# Tuning an antibody against a fungal EthD domain

The target is an EthD domain-containing protein from the fungal order Pleosporales, and this sequence may be just one domain of it.

Target sequence: MGELSSLPCIRVQLCLKKKDEVTDDFFHNYWKGNHVNLALENKNFVDCVIRYNQFHTSPRFKQAAGDFKIPVLEYDRIAEVWVKDIESWQSVVTDPTFVKAIAKDEDNFIKAPIHIMLGYDNTVICEAFNES

The site is mostly helical, spanning the target's Phe26 to Asp47 and Pro96 to Asn108. The binder is an antibody Fv, with VH and VL each numbered sequentially rather than by an antibody convention.

Starting design: VH: DVQLQESGPSLVKPSQTLSLTCSVTGDIRYAKGLSWIRKFPGNRLEYMGYVTVSGDTNYNPSLKSRISITRDTSKNQYYLDLNSVTTEDTATYYCANLFYGYWGQGTLVTVSA VL: DIVLTQSPATLSVTPGNSVSLSCRASQSVDTDLHWYQQKSHESPRLLIKYEDILESGIPSRFRGRGRGTRFRLSINSVETEDFGMYFCQQRSRHSVTFGGGTKLEIK

Computed backbone of the complex, before any changes:
């Protein structure tokens, strides 16, 4: 390591299921579009989050995953944010503006409960990133 | 902070296209997505539409047949085109981020022969 | 489309008195209702977001309340700087609309 060390980014994964009455196409388009805009319209979110990624799956991907003969997670989407520290993320999720905008909007298409994982990345292979 | 500035012609002839530009300066992290709003004589505000960070648009249904909102992220500029204008389109036009509460100063556009 | 109806259209008040402005939605907007002030020759200024959250820098004499279809903006002890137009705005789902406005003027 050089003269300086980096603090690891913390990765937050929020695992989501769609409500039964919501179609997969509606969830895909709404989450990708309208719901993202609510997050980007929150100053605390924008100040806290270094990277925001949306993981999408589908019945076809779930079927293909089943062919690997190990248990397939029953989630439909994973929201992923990379943050500098847990305290900043806690400040975002407890912000009344965030709660009224995001939590209320989620009730329209997301089935409770939302499950969470916290961790950090250890990138081992990044060929396209390093060679492009 | 974010600053918004409208620019374009102040006079447009009926049946032509009204074209305006909104230039965004400052901390553009807080300028994702942008709305166009107009104020008619008599102080009535009308939402015209917005464009998101991903380029998706949402338009007021009453304008949907003749409005186009676009953006150029490399220039931090947003554009309003309103086709087939009439004298009833005379208004002060604002660009705004309705979520952070940033508004331009507004530009008066008069539609007359 | 969700129609927002504001009342009264004009409200005359002596500085120091308190007032309450009404906004009624044609359909439920839950708490997705916001309030703007516009003074003469100025751009609109966001006062309150999501029903009752006061925007940074707005005096605490402004207060919002409501849910669903009925909302009120209260101004406790009106000051001379408060005169102007007040608009409610909703942003539910795929729709953004403004109310017709209430003009707050000196009595």
């Amino acid at each position: 390591m050089g003269e300086l060390s980096s603090l690891p980014c913390i990765r937050v994964q929020l695992c989501l299921k769609k409500k039964d009455e919501v179609t997969d196409d509606f969830f895909h388009n709404y989450w990708k579009g309208n719901h993202v805009n609510l997050a980007l319209e929150n100053k605390n979110f924008v100040d806290c989050v270094i990277r925001y990624n949306q993981f999408h799956t589908s019945p076809r991907f779930k079927q293909a995953a089943g062919d690997f003969k190990i248990p397939v997670l029953e989630y439909d989407r994973i929201a992923e944010v990379w943050v500098k520290d847990i305290e900043s993320w806690q400040s975002v999720v407890t912000d009344p503006t965030f709660v009224k905008a995001i939590a209320k909007d989620e009730d329209n298409f997301i089935k409770a409960p939302i499950h969470i994982m916290l961790g950090y990345d250890n990138t081992v292979i990044c060929e396209a990133f390093n060679e492009s | 902070d974010v600053q918004l500035q409208e620019s374009g012609p102040s006079l447009v002839k009926p049946s032509q296209t009204l074209s305006l530009t909104c230039s965004v300066t400052g901390d553009i992290r807080y300028a994702k997505g942008l709305s166009w709003i107009r104020k008619f004589p008599g102080n009535r505000l009308e939402y015209m539409g917005y464009v998101t960070v991903s380029g998706d648009t949402n338009y007021n249904p009453s304008l949907k047949s003749r409005i186009s909102i676009t953006r150029d992220t490399s220039k931090n500029q947003y554009y309003l085109d309103l086709n087939s204008v009439t004298t009833e389109d005379t208004a002060t036009y604002y660009c705004a981020n309705l979520f952070y509460g940033y508004w331009g100063q507004g530009t008066l556009v008069t539609v007359s022969a | 489309d969700i129609v927002l109806t504001q009342s009264p259209a004009t409200l005359s008040v002596t500085p120091g008195n308190s007032v309450s402005l009404s906004c009624r939605a044609s359909q439920s907007v839950d708490t997705d209702l916001h309030w703007y002030q516009q003074k003469s020759h100025e751009s609109p200024r966001l006062l309150i977001k999501y029903e009752d959250i006061l925007e940074s820098g707005i005096p605490s004499r402004f207060r919002g309340r409501g849910r669903g279809t009925r909302f009120r903006l209260s101004i406790n002890s009106v000051e001379t700087e408060d005169f102007g137009m007040y608009f409610c705005q909703q942003r539910s789902r795929h729709s953004v609309t403004f109310g017709g406005g209430t003009k707050l003027e000196i009595k």

All structures and binding outcomes here are computer predictions, not measurements. Each variant is compared with the parent sequence, the best design up to that point.

## 1. VL K49D and D52E

Q: What do VL K49D and D52E do together?

A: They are predicted to destabilize the complex severely, so the parent stays. Framework residue VL Lys49 rests against the target's Thr97, and VL Asp52 in CDR-L2 forms a salt bridge with its Lys100. The variant has no reliable docked structure. Reversing a charge beside an already acidic loop may be costly, but neither substitution is tested alone.

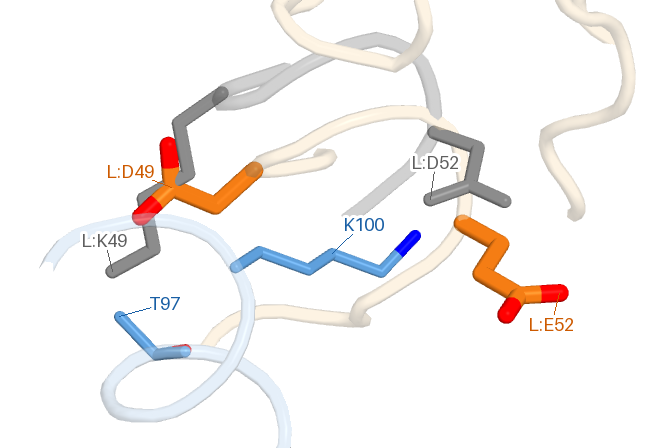
VL K49D and D52E near the target's Thr97 and Lys100, with old side chains gray, new ones orange and target residues blue. These views use one predicted model apiece and draw its polar contacts as dashes; the discussion ignores those that don't recur across predictions.

## 2. VH F99M

Q: How does VH F99M fare in CDR-H3?

A: It is predicted to bind more tightly and becomes the parent. Both side chains lie against the target's Glu41. Elsewhere, VL Arg91 gains a salt bridge to Glu41 and VL His94 reaches the target's Tyr30 and Asn34, though VH Arg29 stops touching Val46. Flexible methionine may let CDR-L3 settle closer than a rigid ring does.

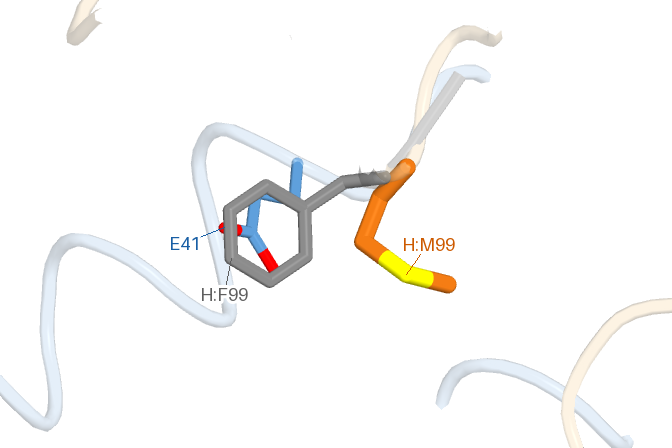
VH F99M beside the target's Glu41.

## 3. VL H94N

Q: What follows from VL H94N in CDR-L3?

A: The substitution is predicted to be tolerated, without gain, and is not kept. Histidine hydrogen-bonds to the target's Tyr30 and touches Asn34, whereas asparagine hydrogen-bonds to Asn34. One polar contact may simply compensate for another.

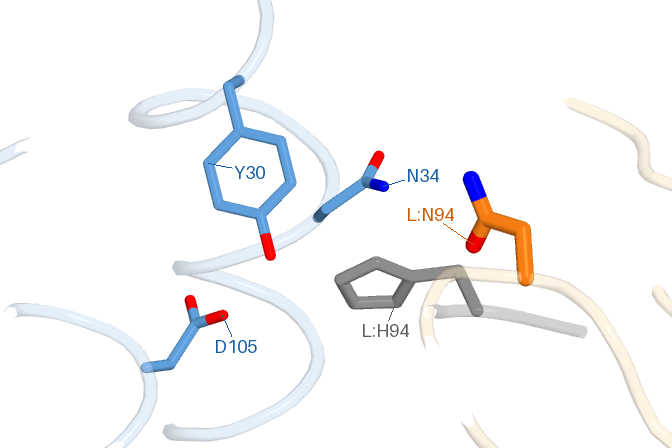
VL H94N with the target's Tyr30, Asn34 and Asp105.

## 4. VH Y30R and D56N

Q: How does the complex respond to VH Y30R with D56N?

A: The pair is predicted to be highly damaging and is discarded. In CDR-H1, VH Tyr30 lies across the target's Lys43, Val46 and Asp47, hydrogen-bonding to Asp47. VH Asp56 only grazes the target. No dependable binding mode remains. Trading a well-seated ring for a positive charge near Lys43 is the likelier cause, though unproven.

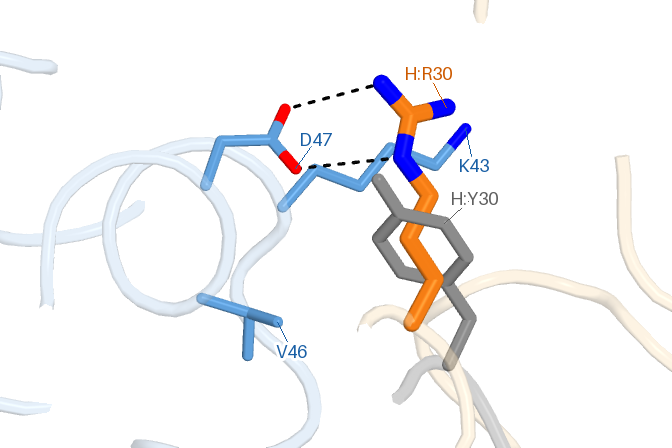
VH Y30R near the target's Lys43, Val46 and Asp47.

## 5. VL D30E and Y50E

Q: What happens with VL D30E and Y50E?

A: The variant is predicted to bind far more weakly, leaving the parent in place. VL Asp30 in CDR-L1 pairs with the target's Lys104. VL Tyr50 in CDR-L2 covers Thr97, Lys100 and Ala101, and its backbone hydrogen-bonds to Lys100. The variant cannot be placed confidently. Since D30E preserves charge, suspicion falls on losing the aromatic surface.

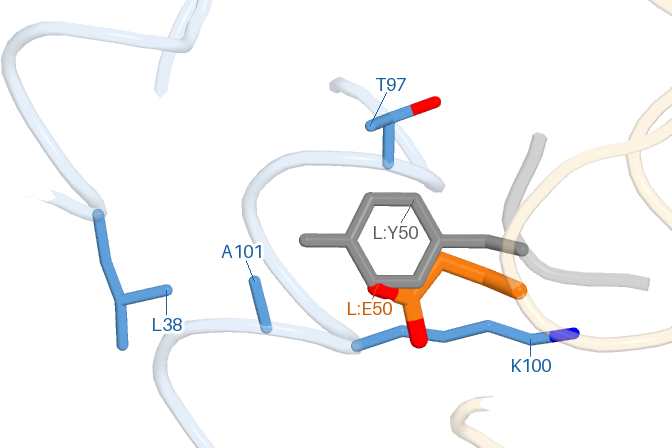
VL Y50E with the target's Leu38, Thr97, Lys100 and Ala101.

## 6. VH T52N and M99F

Q: What about VH T52N with M99F?

A: These are predicted to destabilize the complex and are dropped. Asparagine in CDR-H2 touches the target's Asn37 as threonine does, and phenylalanine still meets Glu41. However, VL His94 loses the target's Tyr30 and Asn34. This largely reverses variant 2, suggesting that the returning phenylalanine contributes.

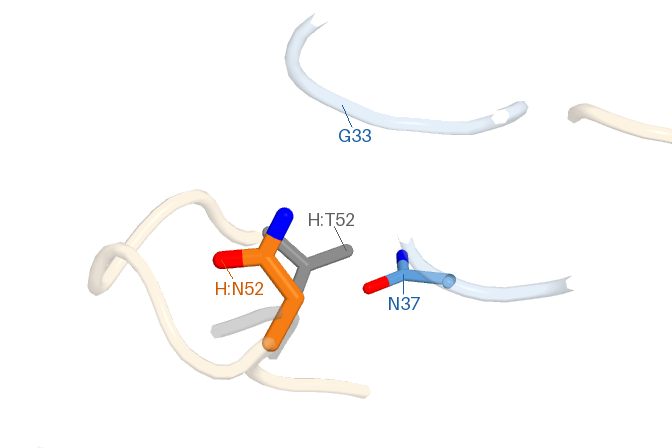
VH T52N near the target's Gly33 and Asn37.

## 7. VH K32T and VL H94Y

Q: What is the effect of VH K32T plus VL H94Y?

A: Predicted binding is essentially unchanged, and the parent stays. Threonine in CDR-H1 keeps lysine's contact with the target's Leu40. VL Tyr94 touches the target's Tyr30 but lacks histidine's hydrogen bond and Asn34 contact. Together with variant 3, this suggests that VL position 94 is permissive.

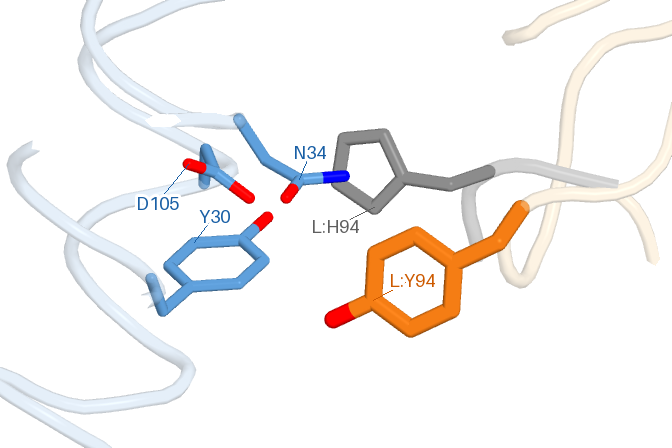
VL H94Y with the target's Tyr30, Asn34 and Asp105.

## 8. VH T52D and V53Y

Q: How do VH T52D and V53Y perform in CDR-H2?

A: The combination is predicted to be advantageous and is carried forward. VH Asp52 adds a hydrogen bond to the target's Asn37, which threonine merely touches. Where valine meets Leu40, VH Tyr53 also reaches Val36 and hydrogen-bonds to the backbone of the target's Lys32. Tyrosine plausibly suits a greasy patch with a polar rim, but the credit cannot be divided.

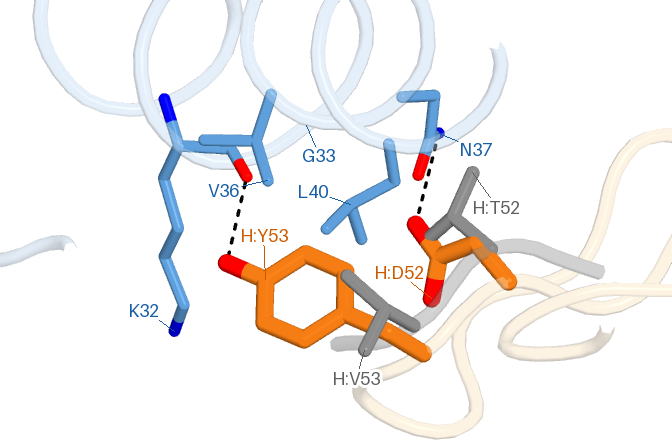
VH V53Y and T52D with the target's Lys32, Val36, Asn37 and Leu40.

## 9. VH K32W and VL Y50W

Q: What comes of VH K32W and VL Y50W?

A: Weaker binding is predicted, so neither is kept. VH Trp32 touches the target's Leu40, as lysine does. VL Trp50 retains tyrosine's contacts with Lys100 and Ala101 but loses Thr97, and VH Arg29 slips off Val46. The extra bulk reaches nothing new, and either ring could be disturbing the fit.

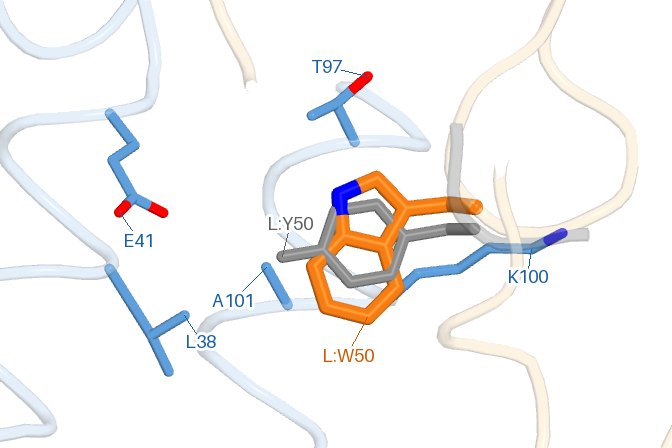
VL Y50W near the target's Thr97, Lys100 and Ala101.

## 10. VL D52V

Q: What does VL D52V do alone?

A: It is predicted to be damaging, and aspartate stays. The salt bridge with the target's Lys100 gives way to a glancing contact, and the backbone of VL Tyr50 loses its hydrogen bond to that lysine. The carboxylate probably helps position Lys100 against the loop.

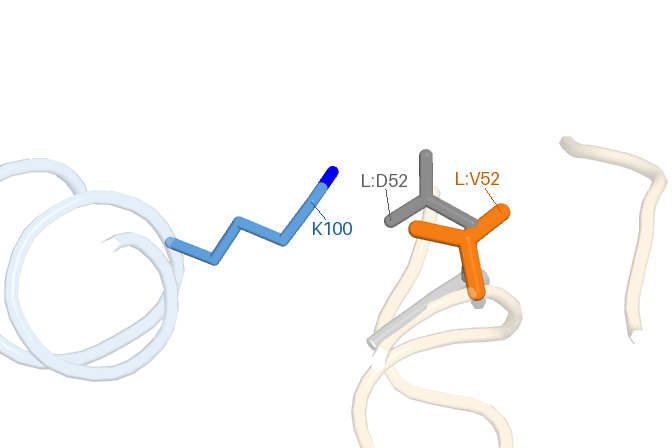
VL D52V beside the target's Lys100.

## 11. VH R29H and Y50T

Q: How does VH R29H fare alongside VH Y50T?

A: This variant is predicted to bind more weakly and is set aside. In CDR-H1, VH Arg29 rests on the target's Val46 and forms a salt bridge with Asp47. Histidine, shorter and mostly neutral, only brushes Val46. VH Tyr50 in CDR-H2 has just a faint contact with Asn37, which threonine loses, so the missing salt bridge seems the larger cost.

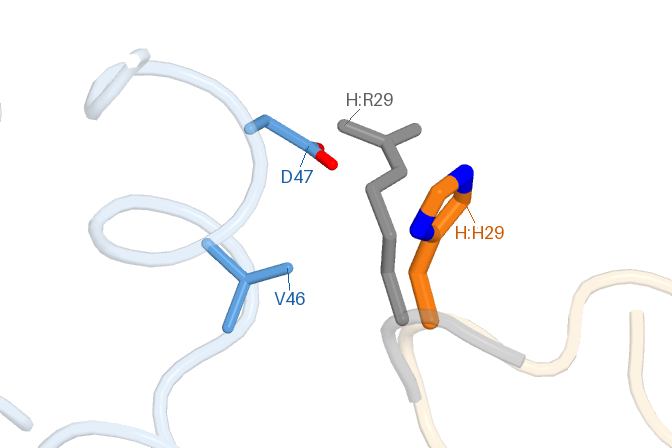
VH R29H near the target's Val46 and Asp47.

## 12. VH D52A and VL Y50D

Q: What results from VH D52A and VL Y50D?

A: They are predicted to destabilize the complex sharply, and the parent stands. Alanine cannot make VH Asp52's hydrogen bond to the target's Asn37, and aspartate lacks the ring that VL Tyr50 lays over Thr97, Lys100 and Ala101. No trustworthy arrangement emerges. As in variant 5, an acid at VL position 50 accompanies a large loss, again with a second substitution involved.

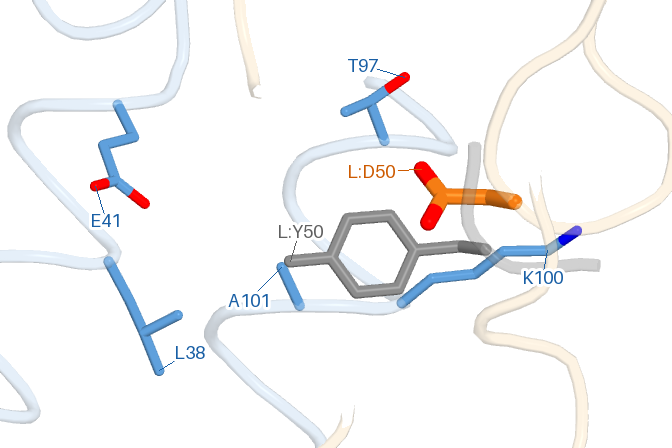
VL Y50D near the target's Thr97, Lys100 and Ala101.

## 13. VH R29Y and VL R93K

Q: What changes with VH R29Y and VL R93K?

A: Much weaker binding is predicted, and both arginines stay. VH Tyr29 loses the salt bridge to the target's Asp47 and scarcely reaches Val46. In CDR-L3, VL Arg93 hydrogen-bonds to the target's Asn108, while lysine finds no lasting partner. Losing contacts on both chains may explain the size of the drop.

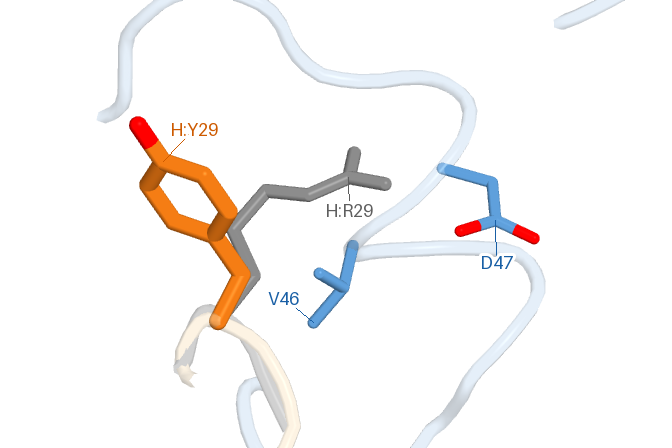
VH R29Y near the target's Val46 and Asp47.

## 14. VH L98I and Y100L

Q: How do VH L98I and Y100L play out in CDR-H3?

A: They are predicted to stabilize the complex, giving a new parent. Neither side chain at VH position 98 steadily touches the target. VH Leu100 keeps tyrosine's contacts with the target's Glu41, Asn42 and Lys43 but gives up Leu40, including a hydrogen bond to its backbone.

Elsewhere, VH Tyr30 gains a hydrogen bond to Lys43, VL Arg91 engages Asn34 and Leu38, and VH Asp52 leaves Asn37. The local contacts do not explain the gain, which may come from the Fv reseating slightly.

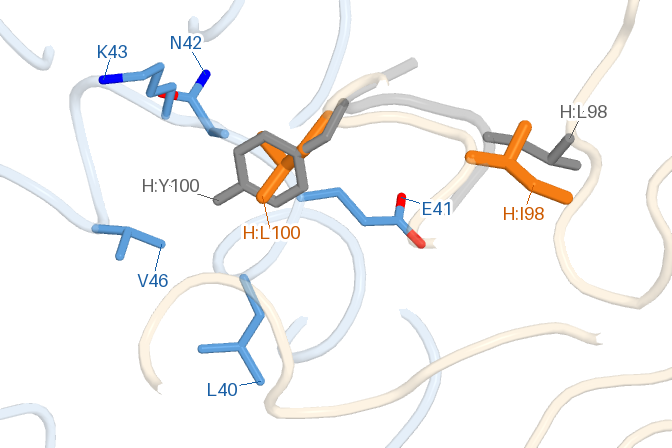
VH Y100L and L98I with the target's Leu40, Glu41, Asn42 and Lys43.

## 15. VH R29L

Q: What does VH R29L do by itself?

A: It is predicted to be damaging and is not adopted. Leucine still touches the target's Val46 but loses arginine's hydrogen bond to that residue's backbone and the salt bridge with Asp47. VL Arg91 also lets go of Asn34 and Leu38. As variants 11 and 13 suggest, this position seems to need arginine's charged tip.

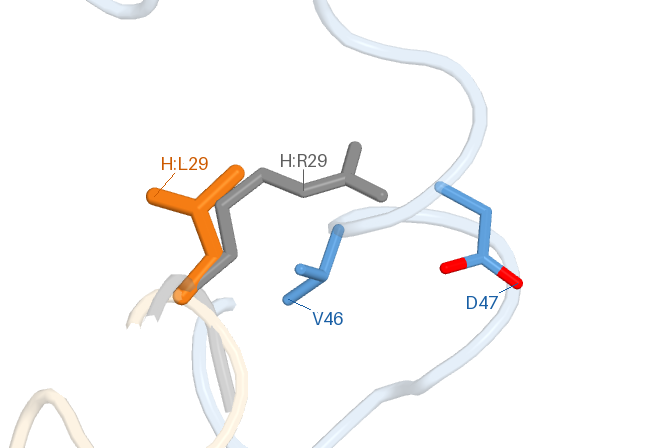
VH R29L near the target's Val46 and Asp47.

## What this target wants

The best design is variant 14, carrying VH T52D, V53Y, L98I, F99M and Y100L with VL unchanged. It is predicted to bind far more tightly than the starting design, with a confidently modelled interface.

Final design: VH: DVQLQESGPSLVKPSQTLSLTCSVTGDIRYAKGLSWIRKFPGNRLEYMGYVDYSGDTNYNPSLKSRISITRDTSKNQYYLDLNSVTTEDTATYYCANIMLGYWGQGTLVTVSA VL: DIVLTQSPATLSVTPGNSVSLSCRASQSVDTDLHWYQQKSHESPRLLIKYEDILESGIPSRFRGRGRGTRFRLSINSVETEDFGMYFCQQRSRHSVTFGGGTKLEIK

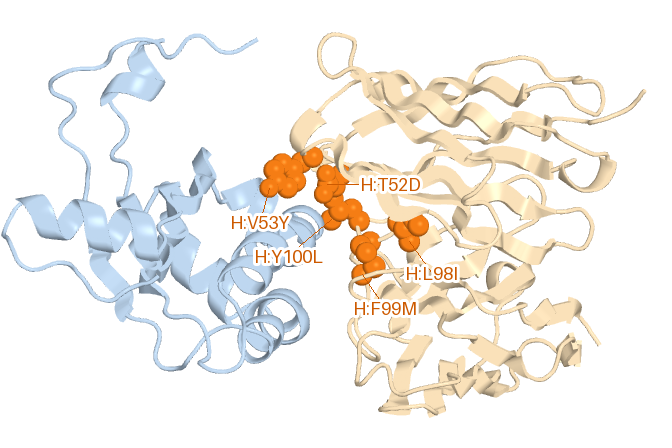
The final complex, with the target pale blue, the binder pale orange and side chains that differ from the start as orange spheres.

The predictions favor matched charges, most clearly VH Arg29 against the target's Asp47 and VL Asp52 against its Lys100. The final model also pairs VL Glu51 with Lys100, VL Asp30 with Lys104 and VL Arg91 with Glu41, though those are not tested individually.

They also favor tyrosines: VH Tyr30 over the target's Lys43, Val46 and Asp47, VH Tyr53 over Val36 and Leu40, and VL Tyr50 over Thr97, Lys100 and Ala101. That evidence comes from paired substitutions. Near the target's Glu41, CDR-H3 does best with nonaromatic hydrophobic side chains, VH Met99 and Leu100. VL position 94 appears to allow variety.

The predictions argue against neutral residues at VH position 29, removing the acid at VL position 52 and restoring VH Phe99. More tentatively, they disfavor acids at VL positions 49 and 50, and replacing VH Tyr30 or VL Arg93.